Mutating an antibody Fv against an RCK N-terminal domain-containing protein

The target is an RCK N-terminal domain-containing protein from Actinomycetes. The site combines a helix, neighbouring strands and a short stretch of a second helix. All structures and binding effects described here are inferred by computation, not observed.

Target sequence: MSGLTVVVGYGNAALDVLRHLPLCDDVVVLDQDPIALTGAIANGARVVRGDGRDLCELRHAGVQFAGKVVVAVPDDQDGMQITLAARSLNRSAVVVAAVREPANQDLFARLGADEVFVHRCAKEQLP

Starting Fv: VH: EVQLVESGGGLVQPGGSLRLSCAASGFTFSDADMHWVRQAPGKGLEWVASILIALGIISYADSVKGRFTISADTSKNTAYLQMNSLRAEDTAVYYCARVQEYEDRDGYLTLAILYWGQGTLVTVSS VL: DIQMTQSPSSLSASVGDRVTITCRASQSVYDYLAWYQQKPGKAPKLLIYSATKLQSGVPSRFSGSRSGTDFTLTISSLQPEDFATYYCQQMKGKPTFGQGTKVEIK

Modelled complex:
Amino acid sequence: MSGLTVVVGYGNAALDVLRHLPLCDDVVVLDQDPIALTGAIANGARVVRGDGRDLCELRHAGVQFAGKVVVAVPDDQDGMQITLAARSLNRSAVVVAAVREPANQDLFARLGADEVFVHRCAKEQLP
Amino acid sequence: EVQLVESGGGLVQPGGSLRLSCAASGFTFSDADMHWVRQAPGKGLEWVASILIALGIISYADSVKGRFTISADTSKNTAYLQMNSLRAEDTAVYYCARVQEYEDRDGYLTLAILYWGQGTLVTVSS
Amino acid sequence: DIQMTQSPSSLSASVGDRVTITCRASQSVYDYLAWYQQKPGKAPKLLIYSATKLQSGVPSRFSGSRSGTDFTLTISSLQPEDFATYYCQQMKGKPTFGQGTKVEIK
Repeated sequence: MSGLTVVVGYGNAALDVLRHLPLCDDVVVLDQDPIALTGAIANGARVVRGDGRDLCELRHAGVQFAGKVVVAVPDDQDGMQITLAARSLNRSAVVVAAVREPANQDLFARLGADEVFVHRCAKEQLP
Repeated sequence: EVQLVESGGGLVQPGGSLRLSCAASGFTFSDADMHWVRQAPGKGLEWVASILIALGIISYADSVKGRFTISADTSKNTAYLQMNSLRAEDTAVYYCARVQEYEDRDGYLTLAILYWGQGTLVTVSS
Repeated sequence: DIQMTQSPSSLSASVGDRVTITCRASQSVYDYLAWYQQKPGKAPKLLIYSATKLQSGVPSRFSGSRSGTDFTLTISSLQPEDFATYYCQQMKGKPTFGQGTKVEIK
């Protein structure tokens, strides 16, 4: 099992998922917002500023080597795009998606998410 | 121009309380990652507490947890350190500090404290 | 918490000497390491960020390096104004400082 978890989109949804991860995992956070990245550093993560919809930026964050990928962006359309991209880069990783609209759960699963849970927050903010 | 001005230091008895203030200007305070760092006379630097204001993320050193509370008032551009149950070992100059973000060409982000206040002295004397 | 072990605690050197100060982290902090200079009665001044990168306005005789969890600040040719105490600080999670190194000019 790879000890790398890549988190795309850092906020309350990502934190809910991360509470259940082994403490020994290395975590890389990919987010466009430098304030979110500052929060991730405060929680011990390595951070990369970037757009998770871009395959090159997902590779740069190490998705192809990850044991787990967490897709927790606030926009479900973006989340579905990122889920598909992450699965195309890594067939074996456990892909966990935080889904905002319950109606989208089945589509996330079809696009490659192994685990899906609903986090109904219109704006992603850390606690 | 970034300015950080601490105030509220003074002499206090053990078990007492004191509130430090850090008036900030020259940057967007609501986005800031603000820290308190202290230095006992003749000793090294010790990180005390931090607040990432926009996200409400607060951390404390184990030596002060449960006794000190960091907060910020964005309407006054001021960070605070409420110090309760003070002990002689809390005697120090207290600095207010602001973290700067650094991004490389590959998007990797790191942090360092770039801006420091002048410090305010807290003396806890029995 | 991550402990930073800084050495030496003090050193004496002559103007023009090459000076090396080390910090060792108790676990990986990546390149989340800064170096500060502090003169008596003054707030610290940032010298190096990201373990190796020189802050704007800092003389090029200062440099930082990293090997795993070992970090080094080097002053290539010590000047009289470099008499100060130097601190490392890691910024992963709760930011912690090394104990400091006092540099005295012989």

Numbering runs sequentially along each chain. Antibody residues are marked VH or VL, and all others belong to the target. Each mutant is compared with the parent sequence, the best design up to that point.

1. In the VH L111T mutant, predicted recognition of the target is poorer. VH Leu111, in CDR-H3, rests against Thr38 and Ile41 on the helix, whereas threonine only grazes them. The shorter, more polar side chain probably covers this patch less well. The leucine stays.

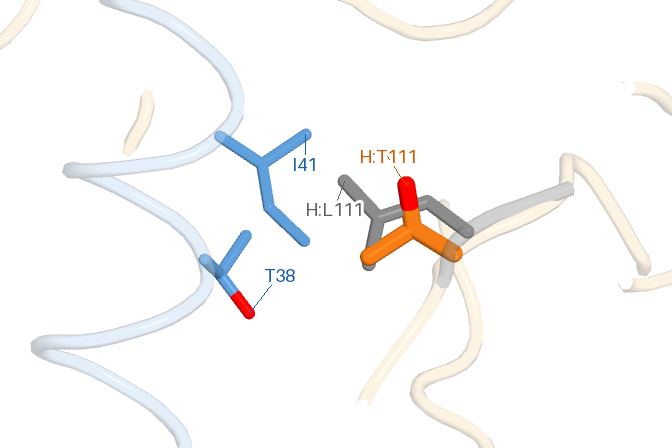
VH L111T beside Thr38 and Ile41, with the old side chain in gray, the new one in orange and target residues in blue. Here and below, any dashes link polar atoms that lie close in one sampled model; the text goes by what most predictions agree on, which may be fewer bonds.

2. For VH D33G, the computed verdict is an impaired binder. VH Asp33, in CDR-H1, lies against Thr38, but glycine makes no lasting contact. VH Leu52 also leaves Ile35, and new contacts with Gly39 and Ile41 elsewhere apparently do not compensate. A side chain seems useful here, and the mutation is dropped.

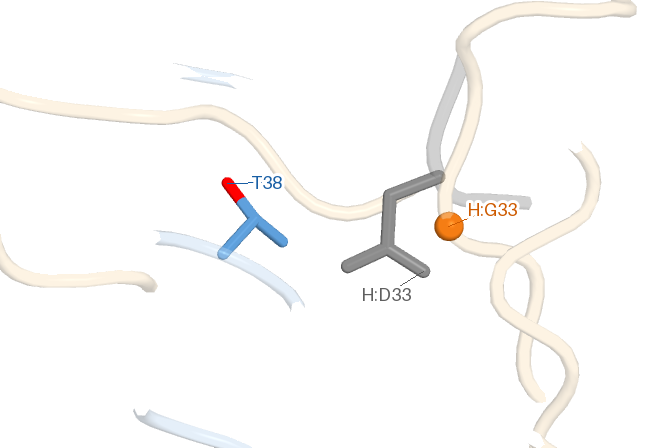
VH D33G near Thr38.

3. With VH D31V/VL Y32I, binding is expected to fall sharply. In the parent, VH Asp31 of CDR-H1 touches Ile35, while VL Tyr32 of CDR-L1 meets Ile41 and hydrogen-bonds to the backbone of Ala45 and Val47. An isoleucine side chain cannot form such bonds. However, the mutant has no reliably modelled pose, and this comparison cannot separate the mutations. Neither is kept.

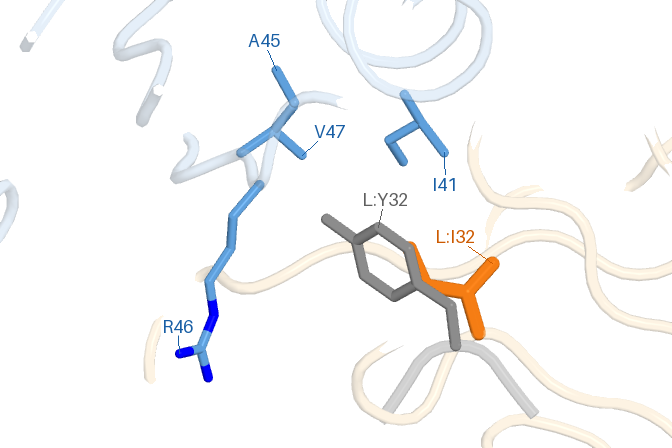
VL Y32I with Ile41, Ala45, Arg46 and Val47.

4. The VH A54W mutant is predicted to recognize the target far less well. VH Ala54, in CDR-H2, sits against Ile35. The much larger indole ring may not fit there, although without a dependable pose a clash remains conjecture. Alanine is retained.

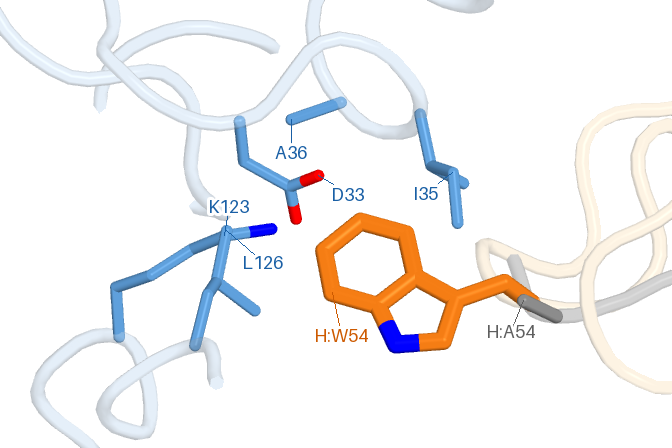
VH A54W among target residues including Asp33, Ile35 and Ala36.

5. VH E101Q is modelled as an improved binder. VH Glu101, in CDR-H3, scarcely reaches Thr38. Glutamine settles against Pro34 and hydrogen-bonds to both its backbone and Thr38. Unlike a carboxylate, the amide can donate a hydrogen bond to a backbone carbonyl, which plausibly explains the gain. This mutant becomes the parent sequence.

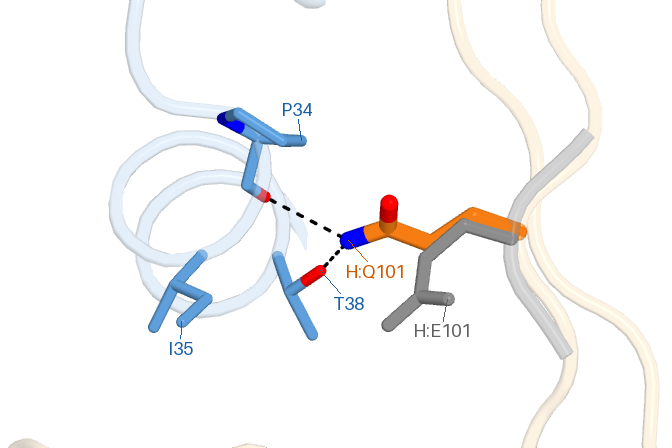
VH E101Q beside Pro34, Ile35 and Thr38.

6. Once VL Y30R is introduced, expected binding drops steeply. VL Tyr30, in CDR-L1, lies against Arg46. The mutation puts a positive charge where an aromatic ring met a positive side chain, so repulsion is a reasonable guess, but no trustworthy pose is available to check it. The tyrosine remains.

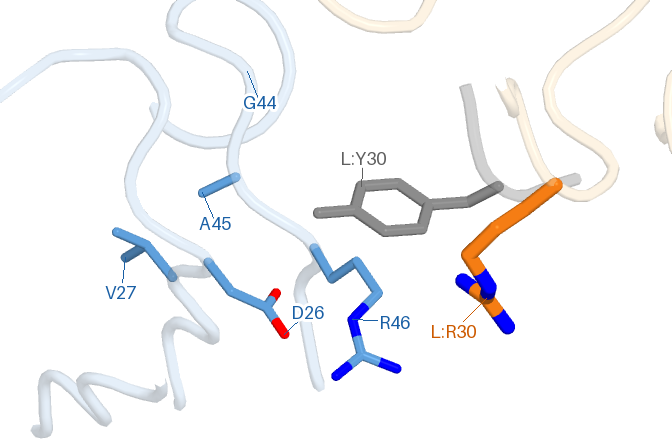
VL Y30R near Asp26, Gly44, Ala45 and Arg46.

7. In the VH L55F mutant, predicted recognition is essentially intact. Phenylalanine keeps the contact that this CDR-H2 leucine makes with Ile35 and extends to Ala36, but VH Ala54 loses its own contact with Ile35. The gain and loss may cancel. The parent sequence is unchanged.

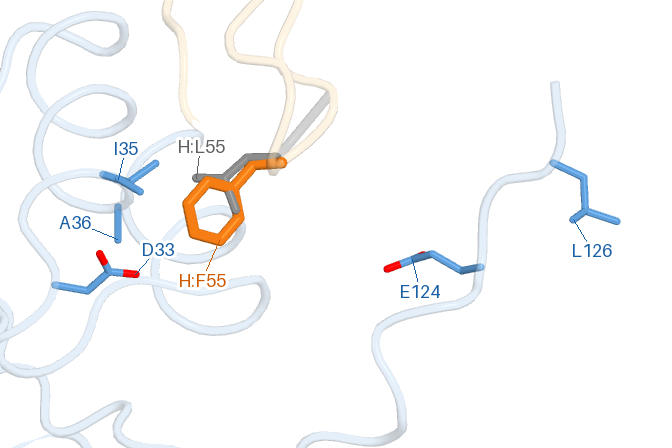
VH L55F with target residues including Ile35 and Ala36.

8. The computed verdict on VH E103S is a severely impaired binder. VH Glu103, in CDR-H3, lies along Arg49 and forms a salt bridge with it. Serine, short and uncharged, holds no stable contact. VH Leu52, Ala54 and Leu55 all leave Ile35, and CDR-H2 instead touches Tyr10 and Asn43. This rearrangement suggests that the salt bridge helps position the whole Fv. Glutamate is kept.

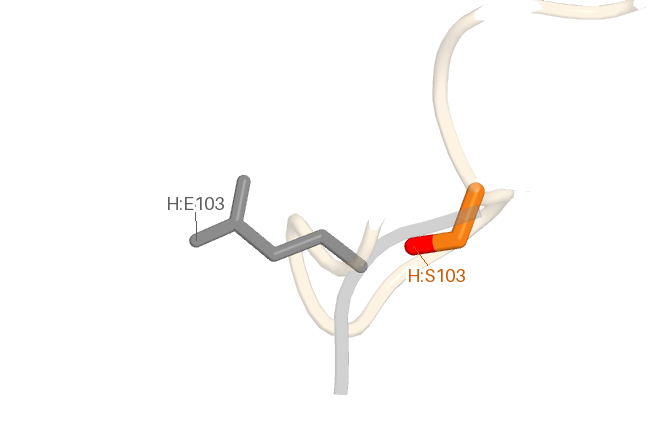
VH E103S, with the earlier binder superimposed on the new pose and no target residue close enough to draw.

9. With VH Y108P/L109A, binding is expected to decrease greatly. In the parent's CDR-H3, VH Tyr108 contacts Arg46, Val48 and His60 and hydrogen-bonds to the His60 backbone. VH Leu109 contacts Pro34, Leu37 and Val47, with a main-chain hydrogen bond to Val47. The mutations remove much packing surface, and proline also constrains the loop. No convincing pose emerges, and the loss cannot be assigned to either mutation alone. Both are discarded.

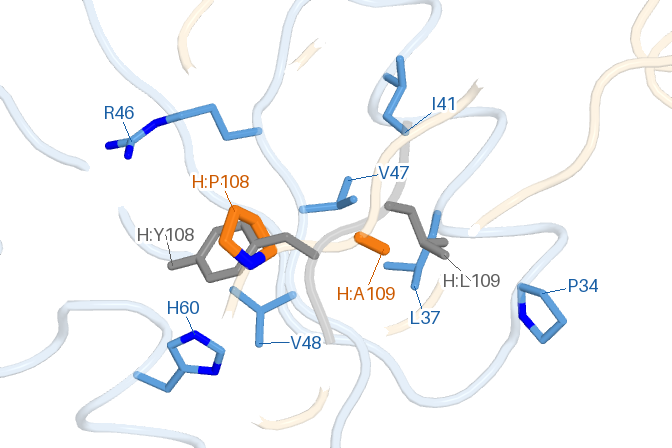
VH Y108P/L109A with Pro34, Leu37, Ile41, Arg46, Val47, Val48 and His60.

10. Predicted recognition by the VH G107E mutant is much poorer. Glutamate preserves the main-chain hydrogen bond between this CDR-H3 position and Arg49, but brings its negative charge close to Glu57. VH Gln101 loses its hold on Pro34, and VH Asp106 stops packing against His60, although VH Tyr108 gains a hydrogen bond to Arg46. Charge repulsion probably disturbs the loop. The mutation is not adopted.

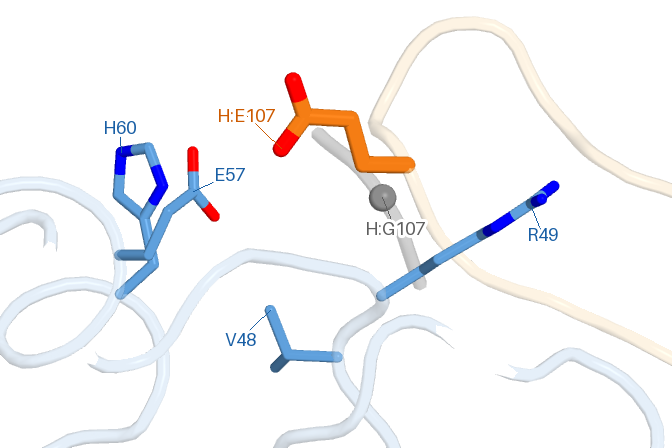
VH G107E near Val48, Arg49, Glu57 and His60.

11. VH D31V alone is modelled as a greatly impaired binder. Valine might seem a natural partner for Ile35, which VH Asp31 touches, yet the mutant yields no reliable pose, and the contacts do not explain why. This mutation could account for the result of mutant 3, leaving the effect of VL Y32I unresolved. The parent sequence stands.

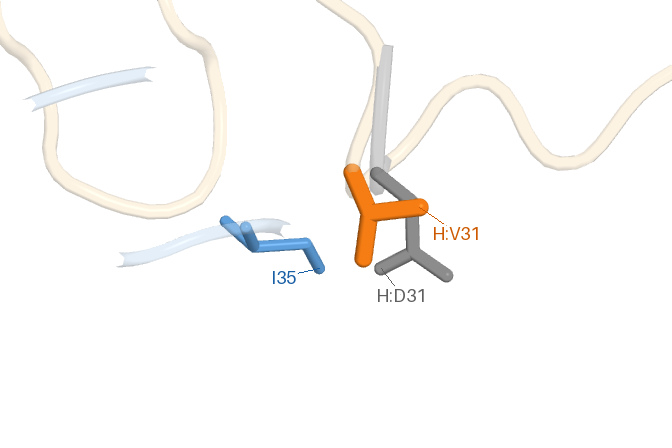
VH D31V beside Ile35, with the mutant superimposed on the earlier design's pose.

12. With VH D33F, binding is expected to increase. Phenylalanine keeps the aspartate's contact with Thr38 and also reaches Ala42, one helical turn further along. Taken with the glycine in mutant 2, this suggests that the position rewards covering the helix and does not need a negative charge. The mutation joins VH E101Q in the parent sequence.

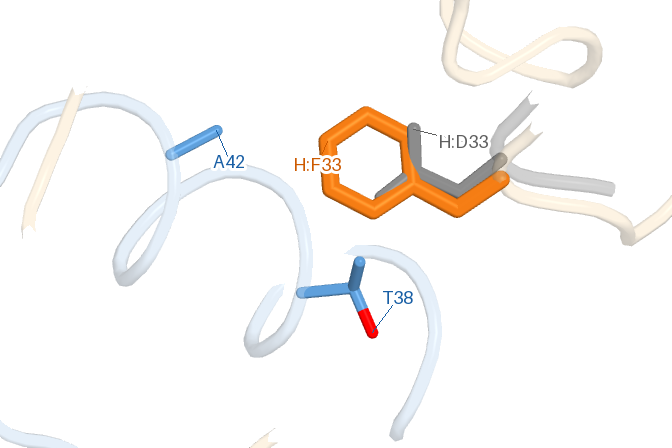
VH D33F beside Thr38 and Ala42.

13. In the VH D106G mutant, predicted recognition is about the same. Glycine gives up the packing of this CDR-H3 aspartate against His60 but retains the hydrogen bond from its own backbone to that residue. The side chain therefore appears to contribute little. The parent keeps aspartate.

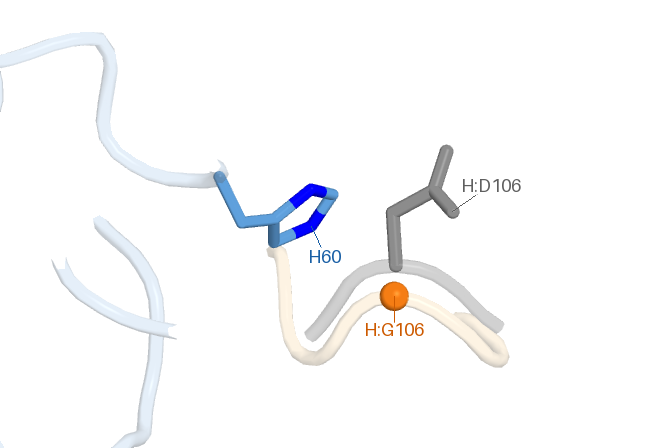
VH D106G next to His60.

14. For VH D31E/G107N, the computed verdict is an improved binder. VH Glu31 preserves both the negative charge and the Ile35 contact of aspartate. VH Asn107 keeps the main-chain bond to Arg49 and adds packing against it, without the charge that glutamate brought near Glu57. That packing may help, but neither mutation is tested alone. Both enter the parent sequence.

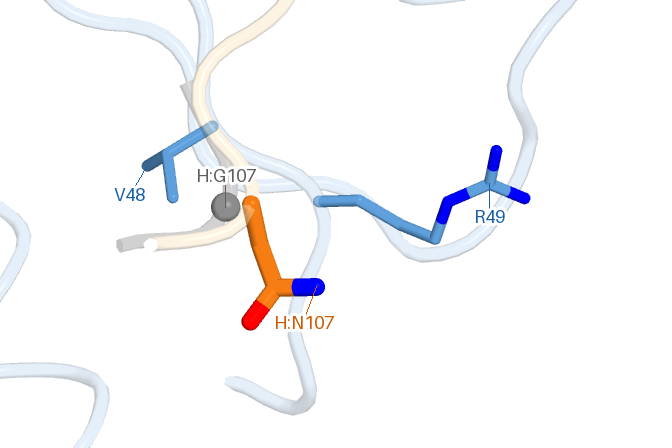
VH G107N beside Val48 and Arg49.

15. With VL K53S, binding is expected to stay roughly level. Neither lysine nor serine at this CDR-L2 position makes a persistent contact with the target, consistent with the lack of effect. The mutation is not carried forward.

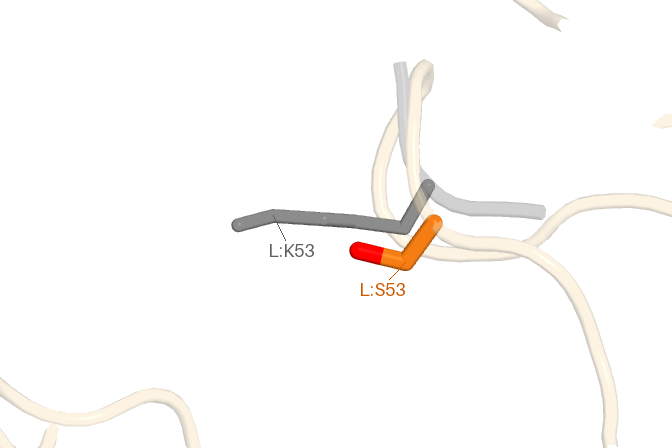
VL K53S, with no target residue near enough to be shown.

The best design overall is mutant 14, which carries VH D31E/D33F/E101Q/G107N and an unchanged VL. It is predicted to bind far better than the starting Fv, and its interface is modelled with confidence.

Final Fv: VH: EVQLVESGGGLVQPGGSLRLSCAASGFTFSEAFMHWVRQAPGKGLEWVASILIALGIISYADSVKGRFTISADTSKNTAYLQMNSLRAEDTAVYYCARVQQYEDRDNYLTLAILYWGQGTLVTVSS VL: DIQMTQSPSSLSASVGDRVTITCRASQSVYDYLAWYQQKPGKAPKLLIYSATKLQSGVPSRFSGSRSGTDFTLTISSLQPEDFATYYCQQMKGKPTFGQGTKVEIK

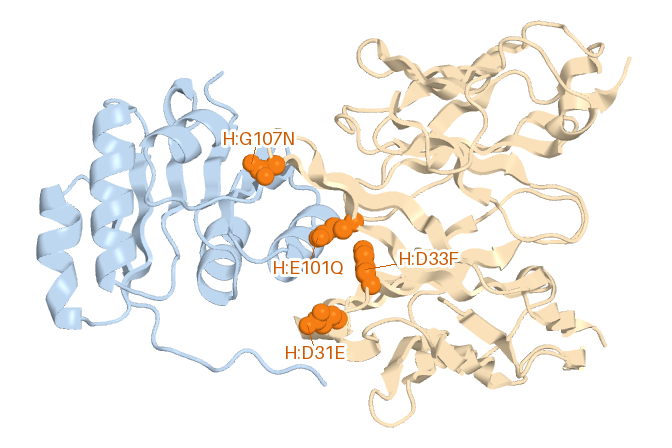
The final complex, with the target in pale blue, the Fv in pale orange and side chains that differ from the start as orange spheres.

Along the helix, the predictions favor nonpolar coverage: phenylalanine at VH 33 over Thr38 and Ala42, and leucine at VH 111 over Thr38 and Ile41. A neutral amide at VH 101 supplies hydrogen bonds to Pro34 and Thr38. Around Ile35, they favor an acidic residue at VH 31, a small one at VH 54, and leucine or phenylalanine at VH 55.

Along the strand, they favor glutamate at VH 103 to pair with Arg49, an uncharged residue at VH 107, and tyrosine at VL 30 against Arg46. VH Tyr108, VH Leu109 and VL Tyr32 make extensive contacts, though their individual importance is untested. The side chains at VH 106 and VL 53 appear to matter little. The changes to avoid are shrinking VH 33 or VH 111, removing the VH 103 salt bridge, introducing valine at VH 31 or tryptophan at VH 54, and placing like charges beside Glu57 or Arg46.